# Mutating a minibinder against a C-type lectin domain-containing protein

The target is a C-type lectin domain-containing protein from Characiphysae.

Target sequence: MRDQIQTEKEKLQNKLSNIAEEFKNPEWISFRSSLYYMSAEEKDWIQSRDDCRNRGADLVIIKSREEQDFIEMLRRGNRAWIGLSDQTTEGTWKWVDGTALTTDFWWSREPNNFNGNEDCVVTGYNPDDGRPVISILNTWNDDSCVSRSFWICEKNFPF

Starting minibinder sequence: QPFQFEGVDDADTEFYVNQLRRIYDRYNGDDDDDDLGGPTLEELFEMFQDYLEDNPGLSPDQAMLAFMSQQYDRAERRRRERQ

Every structure and outcome here is a computed prediction, and none has been measured in the lab.

## Round 1: F15Y

Versus the starting design, the F15Y variant is probably the weaker binder. F15, on binder helix 1, rests against target M73 and R76. Tyrosine adds only a hydroxyl, yet the variant cannot be placed reliably, so its contacts offer no explanation. The starting sequence remains the working design.

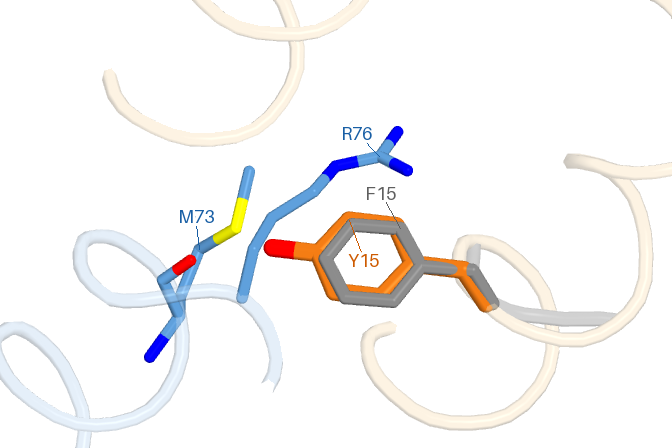
F15Y near target M73 and R76, with the variant laid onto the earlier pose; the old side chain is gray, the new one orange and target residues blue. Each close-up shows one of several predicted models, with close polar atoms joined by dashes; the text follows the consensus of the predictions, so the two can differ.

## Round 2: D12S/F15M/Y16R

Taken as a set, D12S/F15M/Y16R appears to strongly disfavor predicted binding. All three helix 1 residues originally meet target R76: D12 by a salt bridge, F15 by packing and Y16 by a hydrogen bond. The variant has no dependable pose. Removing an acid and adding a positive charge near that arginine may both hurt.

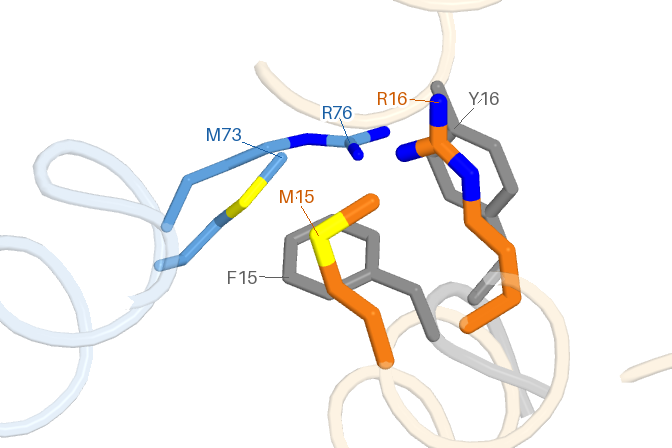
F15M and Y16R with target M73 and R76, the variant overlaid on the earlier pose.

## Round 3: D73L/E76L

Predicted affinity following D73L/E76L turns out lower. On binder helix 3, D73 forms a salt bridge with target R32, which binder E76 only grazes. Leucines cannot pair with that charge, a plausible cost, although the variant's placement is too uncertain to confirm it.

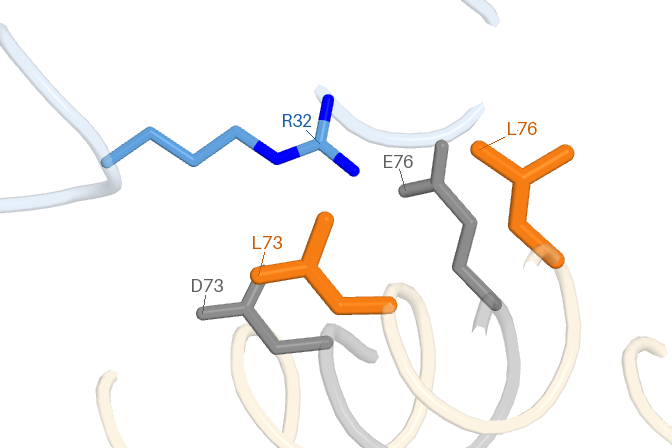
D73L and E76L beside target R32.

## Round 4: D12N/F15V/Y16F

Versus the working design, D12N/F15V/Y16F is probably a much weaker binder. Asparagine removes the charge that paired with target R76, valine shrinks the side chain lying on target M73, and phenylalanine lacks the hydroxyl of Y16. No reliable pose emerges, and the blame cannot be divided among the three.

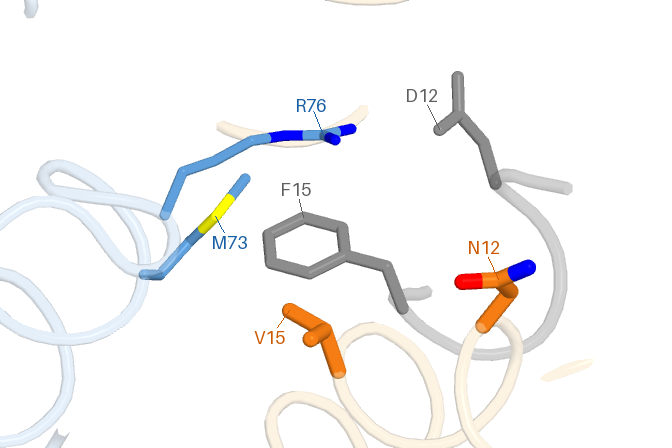
F15V and D12N with target M73 and R76, the variant superposed on the earlier pose.

## Round 5: F15D/L65M

Taken together, F15D/L65M appears to weigh heavily against predicted binding. L65, on binder helix 3, fills a hydrophobic patch made of target I29, F70, M73 and L74. Methionine is nonpolar too but more flexible, while aspartate replaces the ring at binder position 15 with a short, charged group. Either could spoil the packing, and the variant's pose is unresolved.

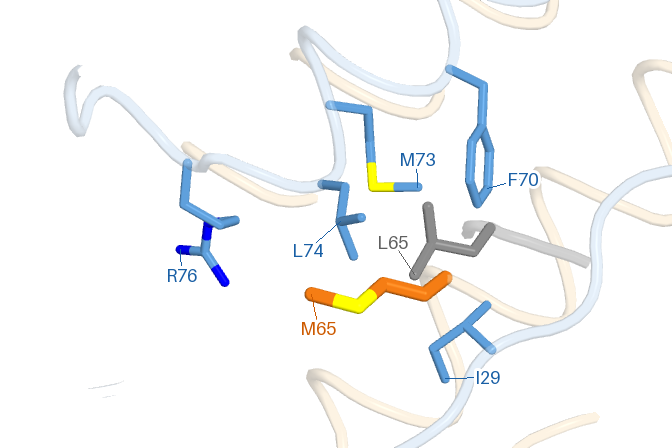
L65M with target I29, F70, M73, L74 and R76.

## Round 6: Q19G

Predicted affinity following Q19G turns out much higher. Q19, on binder helix 1, lies against target M73, whereas glycine hardly reaches it. The pose shifts, and binder R22 now packs against target M73, binder R26 against target E66, and binder M68 against target D69. Binder Y16 gives up its hydrogen bond to target R76, and binder R26 and D61 stop packing against target R65 and M73, respectively.

Glycine usually destabilizes a helix, so the gain suggests that glutamine was obstructing a better fit. This variant becomes the working design.

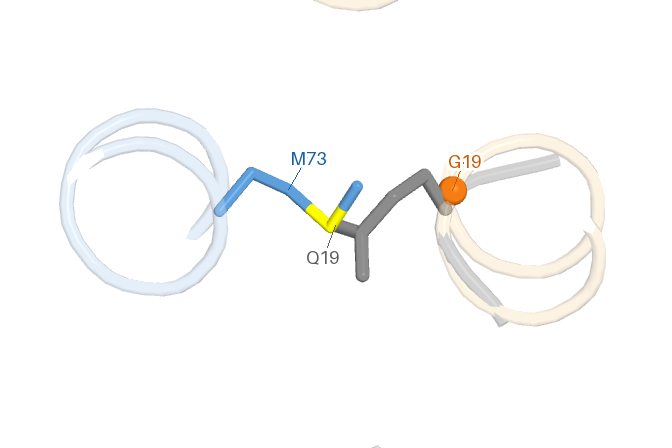
Q19G beside target M73, with the old binder laid onto the new pose.

## Round 7: L41F

Versus the working design, L41F is probably the weaker binder. Neither side chain at this helix 2 position makes lasting contact with the target, yet the pose moves. The bulkier ring may disturb the binder's own packing, but the interface contacts do not explain the loss.

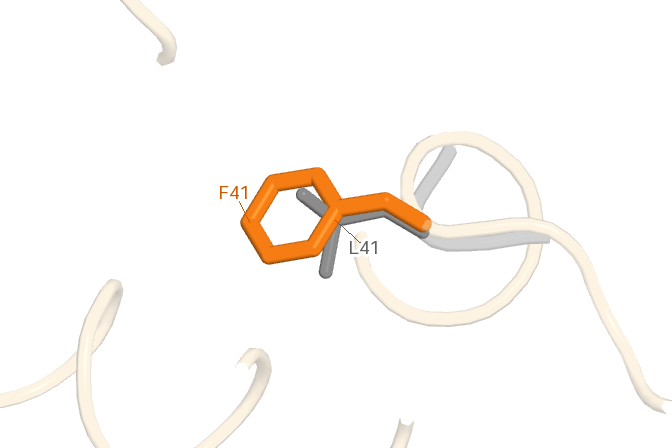
L41F, with no target residue near enough to draw.

## Round 8: R26H/Q62R

Taken as a pair, R26H/Q62R appears to favor predicted binding. On binder helix 1, H26 still packs against target E66 but exchanges arginine's salt bridge for a hydrogen bond. On helix 3, R62 keeps glutamine's hydrogen bond to the backbone of target P26 and also lies against target I29. The pose shifts too, so the gain cannot be assigned to either mutation. Both are carried forward.

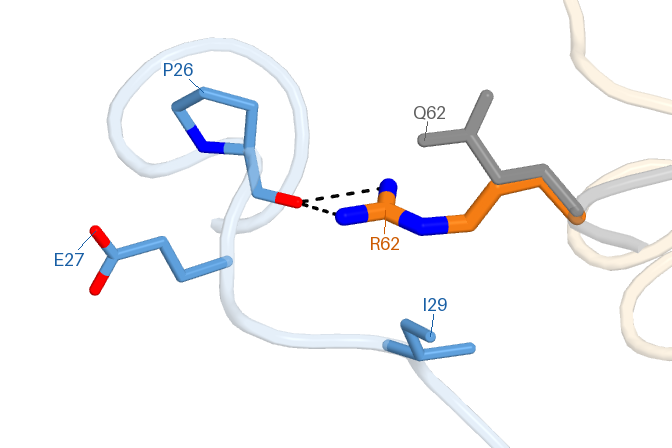
Q62R with target P26, E27 and I29, the old binder overlaid on the new pose.

## Round 9: F15Y

Predicted affinity following F15Y turns out essentially unchanged. Binder Y15 keeps the packing against target M73 and R76 and adds a hydrogen bond to the M73 backbone, while binder H26 loses its hydrogen bond to target E66. These effects may cancel, and the working design keeps F15. The same mutation was unfavorable in round 1, so its effect depends on the surrounding sequence.

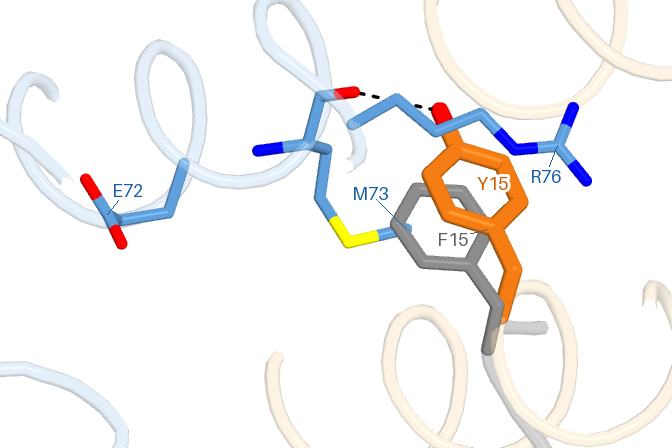
F15Y with target E72, M73 and R76.

## Round 10: R62L/Y72R/R80H

Versus the working design, R62L/Y72R/R80H is probably a far weaker binder. All three sit on binder helix 3. Leucine cannot make R62's side-chain hydrogen bond to target P26. Arginine replaces the Y72 ring, which packs against target F31, E66 and D69 and hydrogen-bonds to D69. R80H should ease repulsion from target K11, but any such benefit seems outweighed, and the variant has no trustworthy pose.

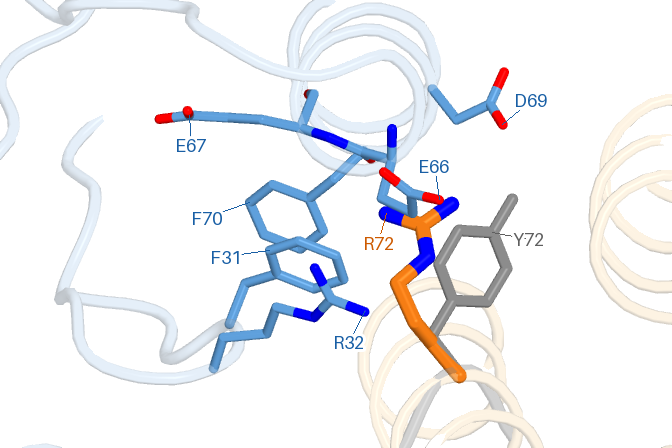
Y72R with target F31, R32, E66, E67, D69 and F70, the variant laid onto the earlier pose.

## Round 11: R22E

Taken on its own, R22E appears to strongly disfavor predicted binding. From binder helix 1, R22 forms a salt bridge with target D69, hydrogen-bonds to the backbone of target I136, and packs against both as well as target E72 and M73. Glutamate would put a negative charge beside two acids, which may be why no convincing pose is found.

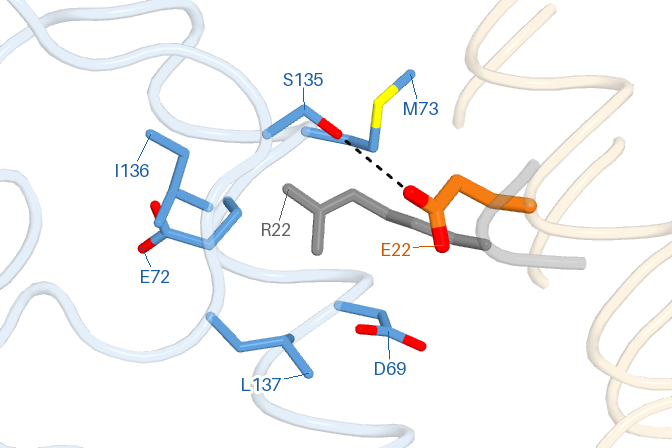
R22E with target D69, E72, M73, S135, I136 and L137.

## Round 12: D10P

Predicted affinity following D10P turns out about the same. Neither residue engages the target steadily. Proline is probably tolerated because this position lies near the start of binder helix 1, where its missing backbone NH matters little. The working design keeps D10.

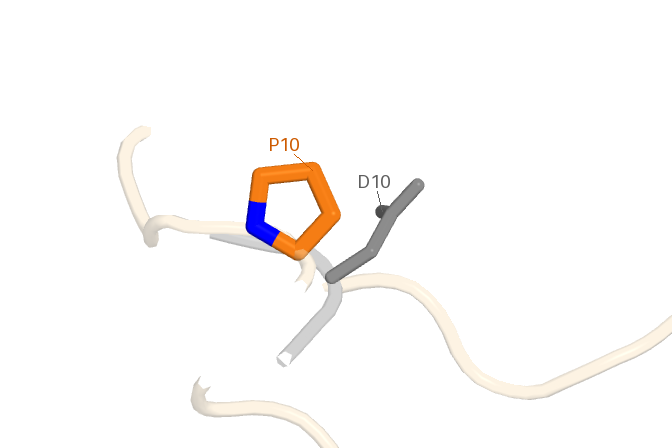
D10P, with no target residue close enough to show.

## Round 13: F15Y/D61N/A66Q

Versus the working design, F15Y/D61N/A66Q is probably the stronger binder. Binder Y15 again hydrogen-bonds to the backbone of target M73, and binder H26 again loses its hydrogen bond to target E66. On helix 3, N61 gives up the salt bridge to target R76 and only brushes it, while position 66 has no steady target contact before or after. Binder R62 gains a hydrogen bond to the backbone of target W28.

Since F15Y alone was neutral in this background, the gain seems to need D61N, A66Q or both. All three join the working design.

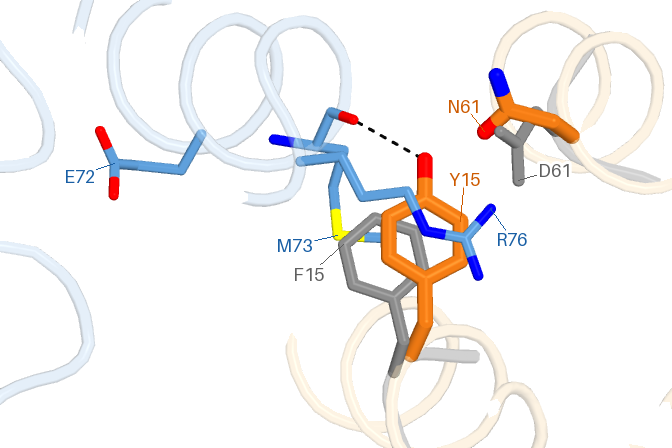
F15Y and D61N with target E72, M73 and R76.

## Round 14: Y15H/N61K

Taken together, Y15H/N61K appears to disfavor predicted binding. Binder H15 retains tyrosine's contacts, and K61 leaves target R76 to pack against target L74 and hydrogen-bond to its backbone. New salt bridges link binder R62 to target E22 and binder D73 to target K15, though binder M68 leaves target D69. The contacts do not readily explain the decline; a smaller ring, or a lysine near target R76, may contribute.

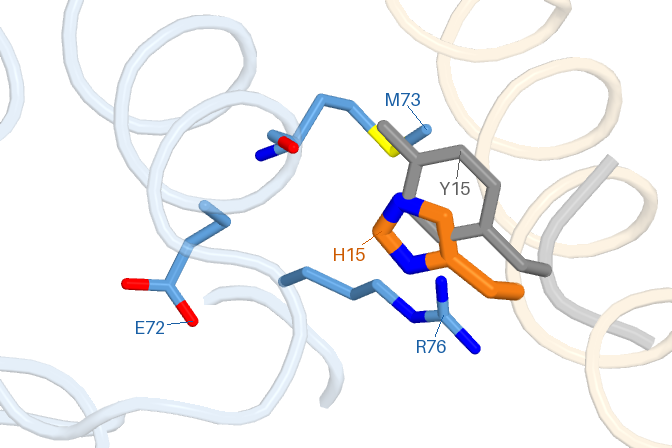
Y15H with target E72, M73 and R76.

## Round 15: Y15Q/H26R/N61D

Predicted affinity following Y15Q/H26R/N61D turns out lower. Binder R26 and D61 restore the salt bridges to target E66 and R76, and Q15 keeps the backbone hydrogen bond and packing partners of tyrosine. Losing the broad aromatic surface may matter, but is not tested alone. Extra salt bridges need not help, since charged groups must shed water to form them.

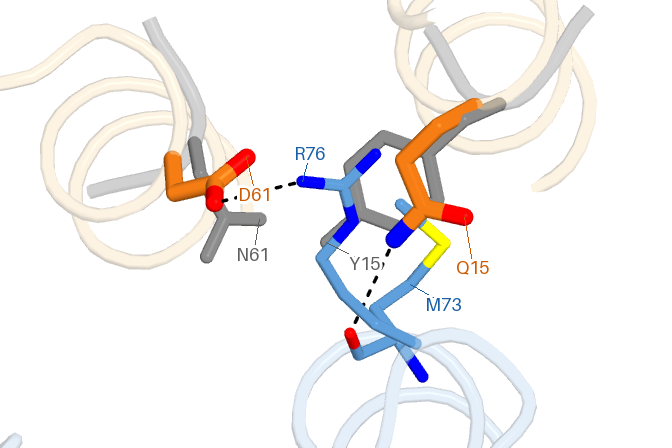
Y15Q and N61D with target M73 and R76.

## Round 16: L65E

Versus the working design, L65E is probably a much weaker binder. Leucine sits snugly against target I29, F70, M73 and L74, whereas glutamate only skims them. A carboxylate is costly to bury among nonpolar side chains, which likely explains the loss. Binder N61 gains packing and a hydrogen bond with target R76, without making up for it.

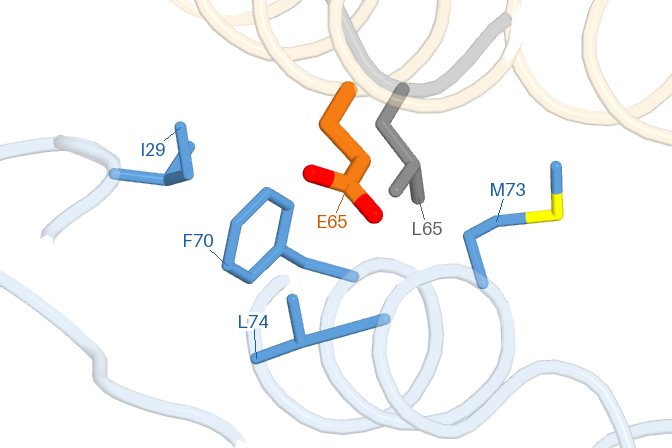
L65E with target I29, F70, M73 and L74.

## Round 17: R22N

Taken on its own, R22N appears to sharply weaken predicted binding. Asparagine still touches target D69 but loses the salt bridge and all contact with target M73 and I136. Binder Y16 and N61 pick up contacts with target R76, and binder M64 with target M73, to little avail. Because a neutral replacement fares badly as well as an acidic one, arginine's reach and positive charge probably matter in themselves.

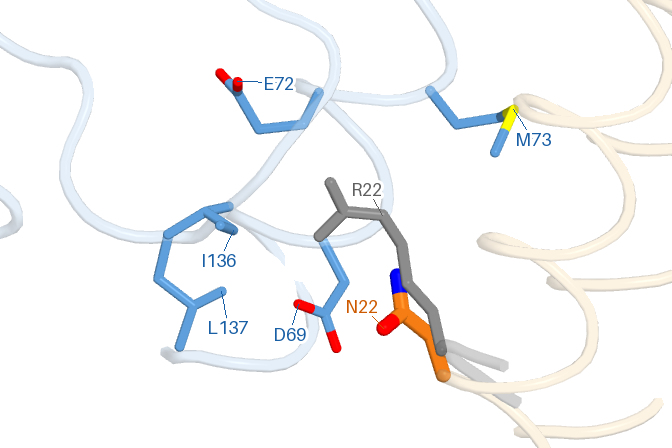
R22N with target D69, E72, M73, I136 and L137.

## Round 18: Y15Q/H26Y/D30Q

Predicted affinity following Y15Q/H26Y/D30Q turns out much lower. Binder Q15 still packs against target M73 and R76 but this time lacks the backbone hydrogen bond. Binder Y26 adds packing against target R65 and a hydrogen bond to target E66. In the loop after helix 1, Q30 gives up the salt bridge to target R65 and scarcely touches it. The losses at binder positions 15 and 30 are plausible causes, though neither is isolated.

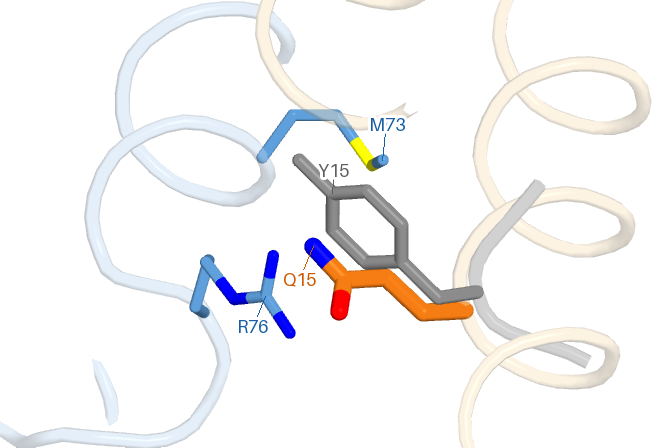
Y15Q with target M73 and R76.

## What the predictions favor

The best design comes from round 13 and carries F15Y/Q19G/R26H/D61N/Q62R/A66Q. Its interface is modelled with confidence, and it is predicted to bind far better than the starting design.

Final sequence: QPFQFEGVDDADTEYYVNGLRRIYDHYNGDDDDDDLGGPTLEELFEMFQDYLEDNPGLSPNRAMLQFMSQQYDRAERRRRERQ

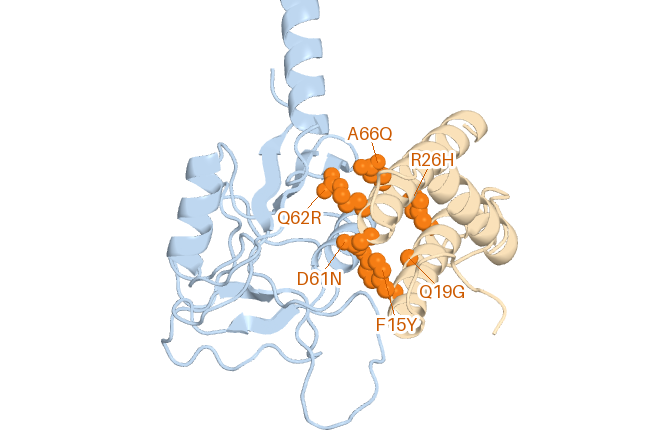
The final complex, with the target pale blue, the binder pale orange and side chains that differ from the start as orange spheres.

The predictions favor a binder that lays helices 1 and 3 against the target helix spanning R65 to L74. Single mutations give the clearest guidance. Binder position 22 wants arginine, reaching target D69 and the I136 backbone. Position 65 wants a nonpolar side chain such as leucine for the patch of target I29, F70, M73 and L74. Position 19 does much better with glycine than glutamine, apparently by leaving room near target M73.

Other preferences are less certain because they rest on grouped mutations or modelled contacts. They include phenylalanine or tyrosine at binder position 15 against target M73 and R76, binder M68 against target F70 and M73, and binder Y72 against target F31 and D69. Around these, binder R62 and S69 hydrogen-bond to the target backbone, binder H26 rests on target E66, and binder D12 and D30 pair with target R76 and R65.

The predictions argue against a charge in the hydrophobic patch, a short or acidic side chain at binder position 22, extra bulk at position 41, and adding salt bridges on the assumption that more must be better.